The target is a phage tail terminator protein from Sphingomonas. Its binding site combines a short helical stretch, the face of neighboring strands and a few loop residues.

Target sequence: MHLALSPVVEQLKQGGYRNVEGLLEFADLREAPRAMPYLAVVPISEDAEGNKLSGRRDQLVYAGLSIMIVLDASRRHTAGIAEDVKTETDRVKDIVVGWTHPEASRPFDYRGGRLVQRLSSAGGSAVVWEVRVMAPYHLRKAS

The binder is a 113-residue nanobody with this starting sequence: DVQLQASGGGSVQAGGSLRLSCVASQNIDDFLWLGWYRQVPGSQRERVALIVNEFPFYAGSVEGRFTISRDNAKNSIYLQMNNLKPEDSAVYYCRAGSFLSYWGQGTQVTVSS

This is the structural model for those sequences.
């Protein structure tokens, strides 16, 4: 069972982001978003520990999510783009890291970030930065 | 620069099955997501299935009947279509991307009663 995406989207909106979508809306973009920053919440991994109980099943599962941040890079120097990336990644971390998803047993941990893509066209440019987070949940089955 | 080549379309009676394939010109691990879309004349393309790593997502109209899969060794994406219905008739397109994306050429699927 994977953590639901909608609580993460809502947490980011409550933290002040206006343009936050789940995976399906992100995959359906036909052109660059009109309003930036634009955030997409995407599932990326699950890693389970083995069952450690006798006669019952209880596995700790680590669910990984990416928060993709799309930023306008038009008319900015490279240093200005880097500052914008730092500002938005710090803000996303402040909103999500340490917050407990309703289905998780512990808060999200920060797991890393990277440049995913650079977009250039005659009409402008954007960067896509990934913030990875991870939280555990219990996969339980009564006997 | 990325090329996607879709194949496997054809004609089939209702209740039948088809398997669509899409071969990419580069490593499909380079894409955040891979998918299949379809289009009926006079309508916009609609998403049929999407896969992100190992997590598939389906349109409600095909869930339980269609299966998206990937084979990284063959740089290929598949759509297994079971229990086909006349309303599944369309041109099917594969797609791969992250924020920017690339389309394959269509392959026609025709389901007759």
């Amino acid at each position: 069972m994977h953590l639901a995406l909608s609580p993460v989207v809502e947490q980011l909106k409550q933290g002040g982001y206006r343009n936050v979508e789940g995976l399906l809306e992100f995959a359906d973009l036909r052109e660059a978003p009109r309003a930036m920053p634009y955030l997409a919440v995407v599932p990326i991994s699950e890693d389970a520990e083995g069952n450690k109980l006798s006669g019952r099943r209880d596995q700790l599962v680590y669910a990984g999510l990416s928060i993709m941040i799309v930023l306008d890079a038009s008319r900015r120097h490279t240093a200005g783009i880097a500052e914008d990336v730092k500002t938005e990644t710090d803000r996303v971390k402040d909103i999500v890291v340490g917050w407990t998803h309703p289905e998780a047993s512990r808060p999200f941990d920060y797991r890393g970030g990277r440049l995913v893509q650079r977009l250039s066209s005659a009409g402008g440019s954007a960067v896509v930065w990934e913030v990875r987070v991870m939280a555990p949940y219990h996969l339980r089955k009564a006997s | 620069d990325v090329q996607l080549q879709a194949s496997g379309g054809g004609s089939v009676q209702a209740g039948g099955s088809l398997r669509l394939s899409c071969v990419a010109s580069q490593n499909i691990d380079d894409f955040l997501w891979l998918g299949w879309y379809r289009q009926v004349p006079g309508s916009q393309r609609e998403r049929v299935a999407l896969i992100v790593n190992e997590f598939p997502f389906y349109a409600g109209s095909v869930e339980g009947r269609f299966t998206i899969s990937r084979d990284n060794a063959k740089n290929s994406i598949y759509l297994q279509m079971n229990n086909l219905k006349p309303e599944d008739s369309a041109v099917y397109y594969c797609r791969a991307g992250s924020f920017l994306s690339y389309w394959g050429q269509g392959t026609q699927v025709t389901v007759s009663s």

Numbering runs sequentially along each chain and follows no antibody scheme. The target's helical stretch presents L23, L24, F26, A27 and D28, while its strands present V42 through E46, M68, V70, L119 and V128, among others. All structures here are modeled, so every effect on binding is a prediction, not a measurement. Each step alters the working design, meaning the best so far, and is compared with it.

We begin with F to R at position 99 in CDR3, where the phenylalanine lies against target F26, A32, P33, V70, L119 and V128. This variant is predicted to bind more weakly than the working design. No reliable bound arrangement emerges, probably because a charged side chain is poorly accommodated among nonpolar ones. F99 stays.

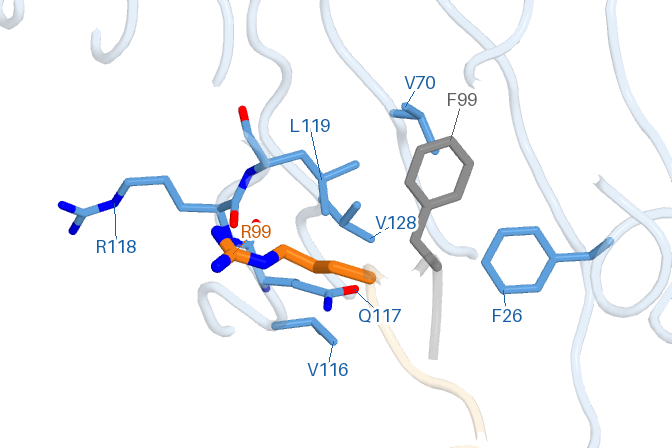
F to R at position 99, laid onto the earlier pose, with the old side chain gray, the new one orange, and target residues including F26, V70 and L119 blue. Each close-up shows one of several predicted models, with close polar atoms joined by dashes; the description keeps to bonds found in a majority of the models.

Next come F to L at position 99 and L to R at position 100, whose leucine touches target L119. The predicted change in binding is negligible, and neither is kept. L99 still reaches target P33, V70, L119 and V128, while R100 only grazes target L119. Leucine seems to preserve enough of the nonpolar contact at 99.

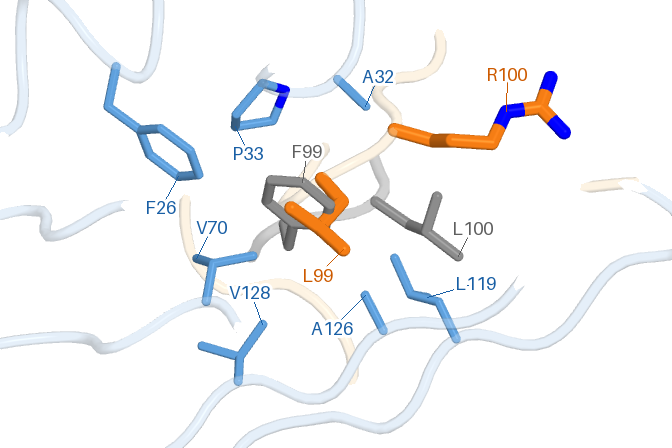
F to L at position 99 and L to R at position 100, near target F26, P33, V70, L119 and V128.

In CDR2, L50 rests on target L23 and A27. This step changes L to T at position 50, and the modeled grip loosens. The variant cannot be placed with confidence. Threonine, shorter and more polar, may cover the helix less well, and L50 is retained.

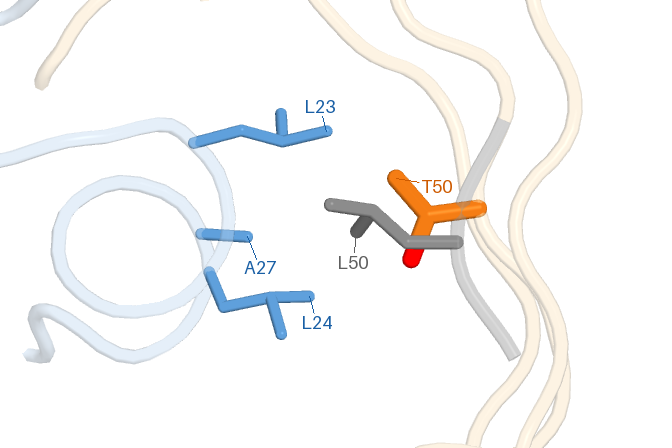
L to T at position 50, beside target L23, L24 and A27.

Now take F to S at position 55 in CDR2 with S to H at position 98 in CDR3. F55 lies along target I44, S45 and E46, and S98 brushes target F26 and Q117. Predicted binding is about flat, so the pair is set aside. S55 scarcely reaches target I44, but H98 meets target Q117 and binder N53 settles against target I44. Gains may offset losses.

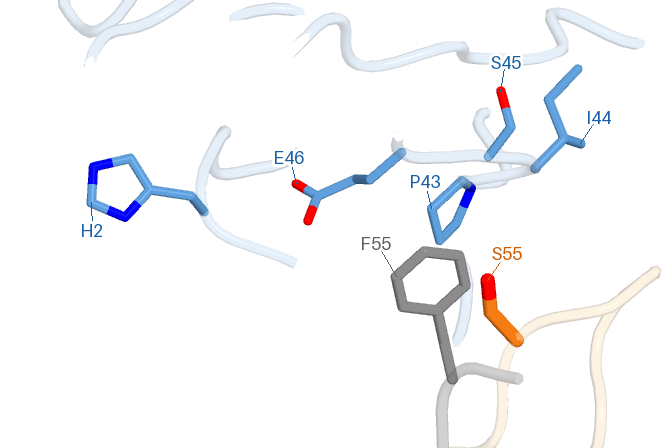
F to S at position 55, with target H2 and P43 through E46.

F57 in CDR2 covers target L23 and L24, and L100 touches target L119. When you put F to T at position 57 and L to Q at position 100 into the binder, predicted affinity falls. There is no dependable pose to inspect. Both substitutions remove nonpolar surface, so either could be responsible, and both are dropped.

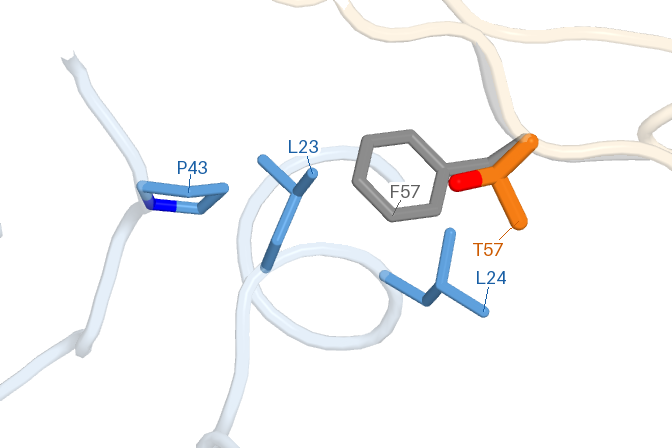
F to T at position 57, laid onto the earlier pose beside target L23, L24 and P43.

The following step pairs L to Y at position 50 with F to Y at position 57. Between them, the old residues contact target L23, L24 and A27. The variant is a weaker binder in the prediction, lacks a convincing pose and is discarded. Extra bulk at 50, or hydroxyl groups facing leucines, could explain this.

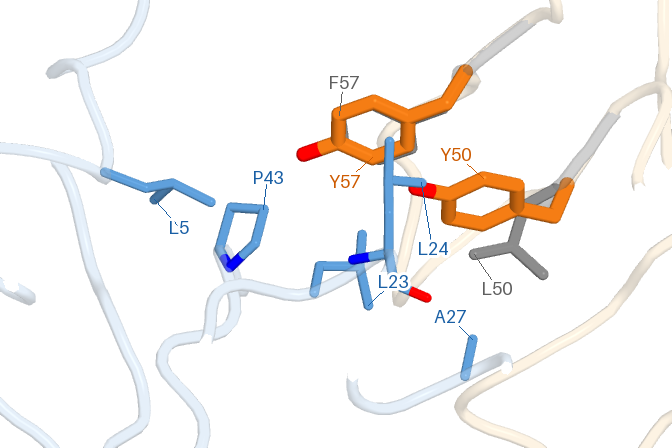
L to Y at position 50 and F to Y at position 57, laid onto the earlier pose near target L23, L24 and A27.

Consider F to L at position 57, over target L23 and L24, together with S to L at position 98, at the edge of target F26 and Q117. The computed effect is a decrease in binding. The placement is uncertain, and this step cannot separate the two substitutions. The working design is unchanged.

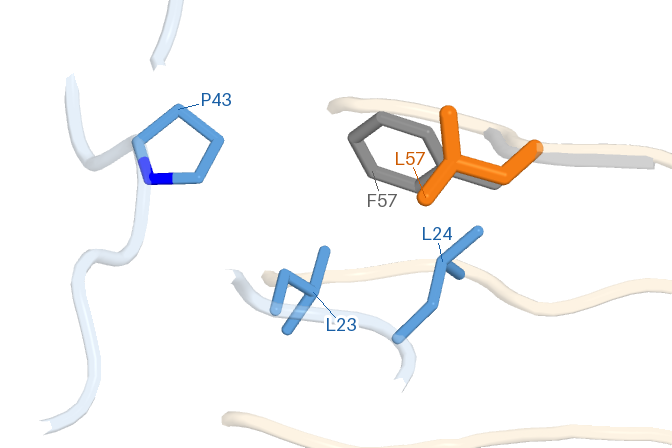
F to L at position 57, laid onto the earlier pose with target L23, L24 and P43.

The binder is next altered by S to T at position 98 alone, replacing the serine that skims target F26 and Q117. Its predicted grip stays much as it was. T98 touches target V116 and hydrogen-bonds to target Q117, but such a bond may merely replace one with water. It is not adopted.

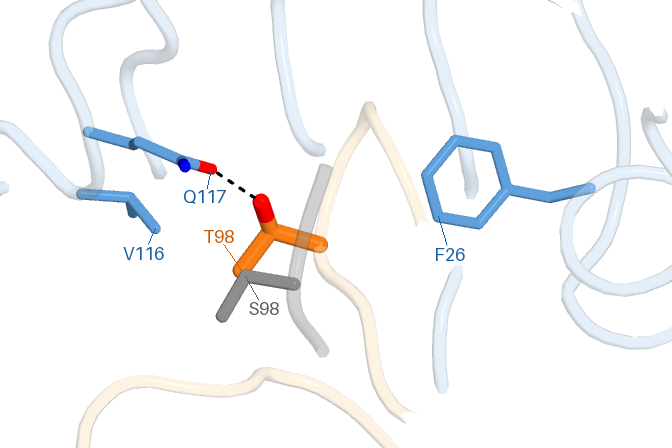
S to T at position 98, near target F26, V116 and Q117.

In CDR1, W to F at position 33 replaces a tryptophan that leans on target A27. Predicted binding goes up, and F33 enters the working design. The smaller ring reaches both target F26 and A27, suggesting an easier fit against the helix. Nearby, binder N53 moves its hydrogen bond from the backbone of target I44 to that of P43, and binder L50 loses its helix contacts.

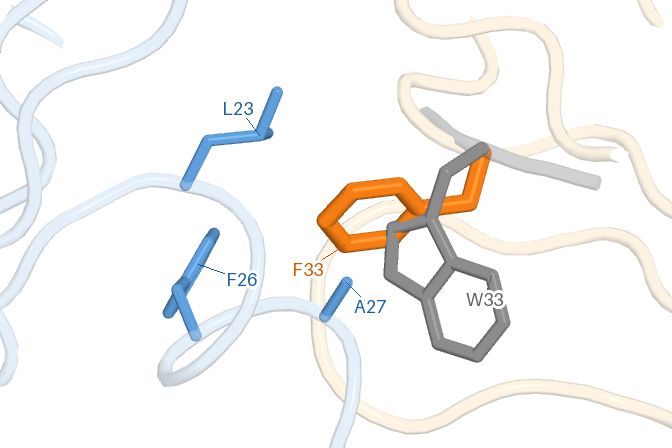
W to F at position 33, against target L23, F26 and A27.

L32 in CDR1 contacts target F26, V42 and M68, while V52 in CDR2 contacts target L23 and P43. When you introduce L to Q at position 32 and V to A at position 52, expected affinity rises, and both are carried forward. Q32 still touches target M68 and hydrogen-bonds to target E130, and A52 stays on target L23. Elsewhere, binder F33 reaches target V42, and new hydrogen bonds join framework Y37 to target D28 and the binder's L100 backbone to target Q117. Glutamine plausibly suits this border between nonpolar and charged surface.

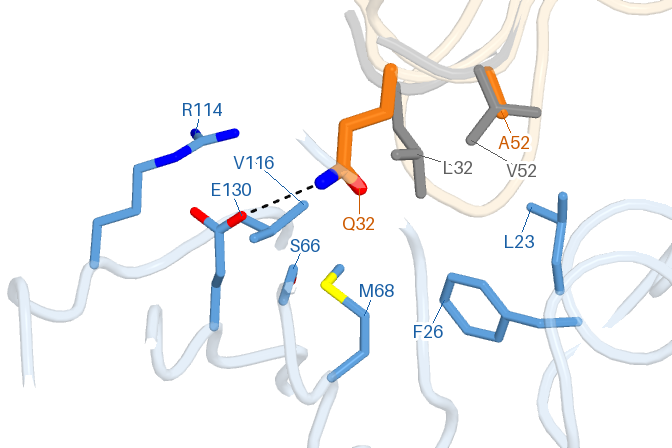
L to Q at position 32 and V to A at position 52, with target L23, F26, M68, R114 and E130.

Then comes Q to L at position 32, which removes the amide next to target M68 and E130 while leaving A52 in place. This variant is predicted to be the weaker binder. L32 touches target F26 and M68, but the bond to target E130 vanishes, as do the other gains of the previous step. Glutamine therefore appears to contribute in its own right, and it stays.

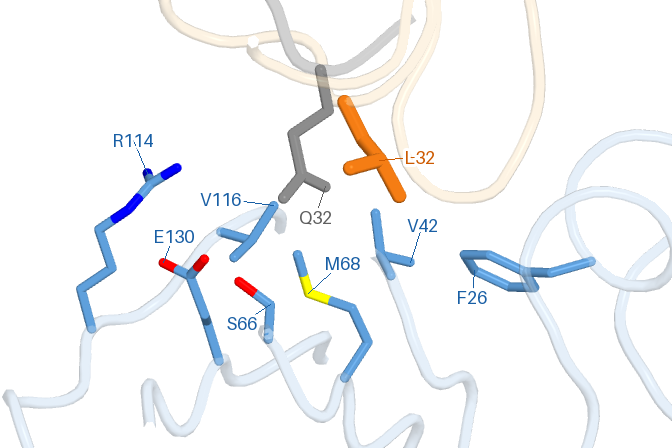
Q to L at position 32, among target F26, V42, M68, R114 and E130.

F to S at position 99 replaces a ring that now sits among target F26, L29, V70, L119 and V128. The prediction is a large decrease in binding, with no trustworthy pose. Serine is presumably too small and polar to cover this hydrophobic patch, so F99 remains.

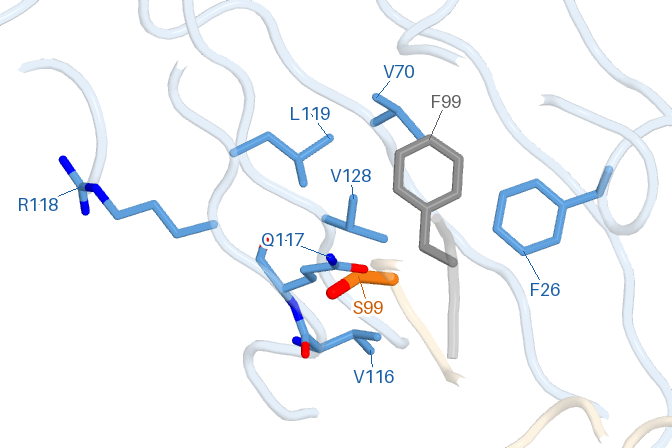
F to S at position 99, laid onto the earlier pose by target F26, V70, L119 and V128.

S98 now makes only glancing contact with target F26, M68, V116 and Q117. With S to L at position 98, the modeled grip tightens, and the substitution is kept. L98 lies against target F26 and A27, which binder F33 relinquishes. Binder L50 and F57 regain target L23 and L24 respectively, and binder Y37 bonds to the backbone of target A27. Leucine probably buries surface that serine cannot reach. Its earlier pairing with leucine at 57 may have suffered from losing F57, although the surrounding sequence also differed.

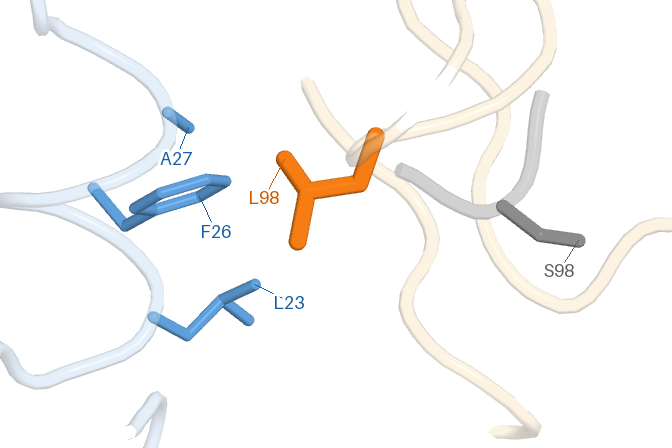
S to L at position 98, with the old binder laid onto the new pose beside target L23, F26 and A27.

In CDR2, E to H at position 54 changes a residue resting on target S45. Computed binding is essentially level, and E54 stays. H54 only brushes target I44, which suggests that the negative charge here matters little.

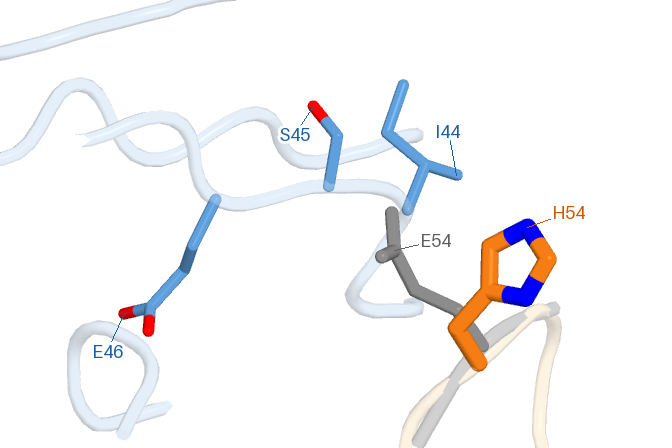
E to H at position 54, near target I44, S45 and E46.

A52 touches target L23, and R95 in CDR3 hydrogen-bonds to the backbone of target A27. When you combine A to F at position 52 with R to N at position 95, predicted affinity falls sharply, and neither is kept. F52 reaches target L23, V42 and M68, but N95 finds no lasting partner. The binder shifts, with L50 leaving target L23 and F57 leaving target L24. Crowding by the new ring, the lost hydrogen bond, or both may be the cause.

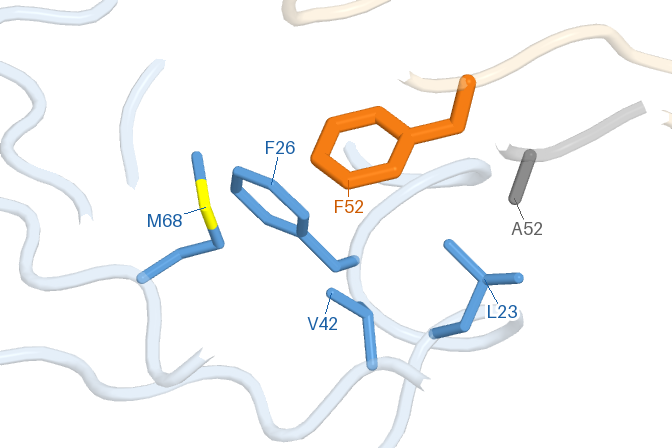
A to F at position 52, among target L23, F26, V42 and M68.

L to V at position 98 shortens the side chain lying on target F26 and A27. Predicted binding is down, so L98 is retained. Valine only grazes those residues, and binder Y37 loses its bond to target A27. As with serine and threonine, the likely limitation is reach.

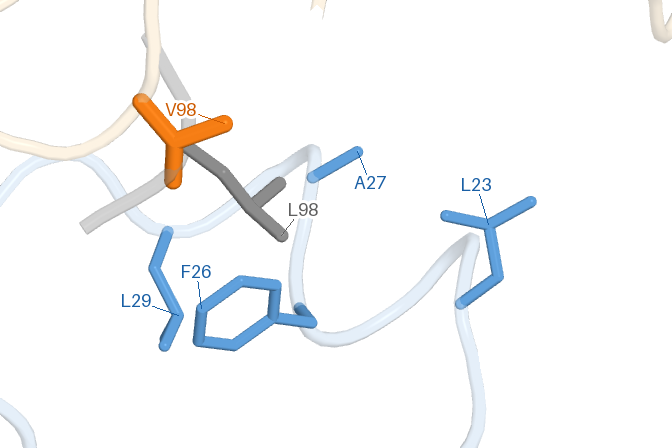
L to V at position 98, with target L23, F26, A27 and L29.

P to T at position 56 replaces a CDR2 proline that has no persistent contact with the target. The variant is predicted to bind more strongly and becomes the working design. T56 has no persistent contact either, so contacts do not explain the gain. An effect on the backbone between binder F55 and F57 is one possibility.

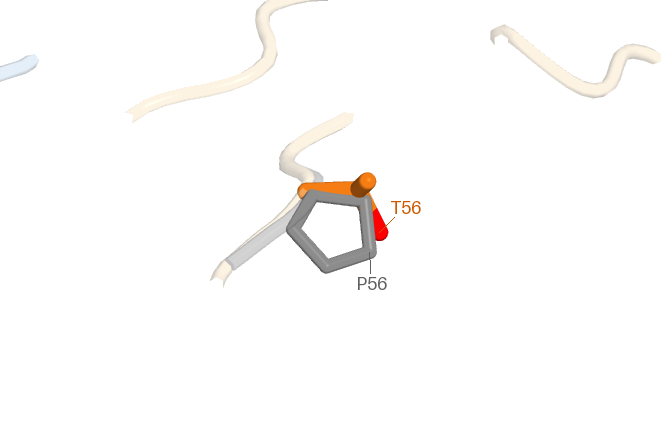
P to T at position 56, with no target residue close enough to be drawn.

This is the best design overall: DVQLQASGGGSVQAGGSLRLSCVASQNIDDFQFLGWYRQVPGSQRERVALIANEFTFYAGSVEGRFTISRDNAKNSIYLQMNNLKPEDSAVYYCRAGLFLSYWGQGTQVTVSS

It carries L to Q at position 32, W to F at 33, V to A at 52, P to T at 56 and S to L at 98. It is predicted to bind far better than the starting design, and its interface is modeled with confidence.

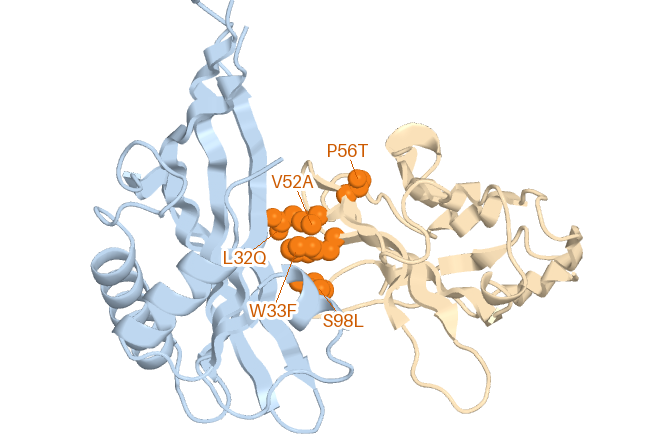
The whole final complex, with the target pale blue, the binder pale orange and the side chains that differ from the start as orange spheres.

What does this target want from a binder? The predictions favor broad nonpolar coverage by side chains of suitable size. Position 99 needs a large hydrophobic residue over target F26, V70, L119 and V128, with phenylalanine serving and leucine apparently tolerated. Leucine at 98 reaches target F26 and A27. Phenylalanine is preferred to tryptophan at 33, where it ends up on target L23, V42 and M68. Binder L50 and F57 cover the leucines of the target's helix, while F55 lies along the strand but seems more replaceable.

The favored designs surround this core with polar contacts. Binder Q32 hydrogen-bonds to target E130 when introduced, and to target R114 in the final model. Binder Y37 and R95 hold the backbone of target A27, binder N53 holds that of target P43, and framework R47 forms a salt bridge with target D28. Of these, only position 32 is tested alone. Threonine at 56 is also favored, apparently indirectly.

The predictions argue against arginine or serine at 99, threonine at 50, valine at 98 and a return to leucine at 32. They also discourage replacing F57, or enlarging position 52 while giving up R95, though that evidence comes only from paired substitutions.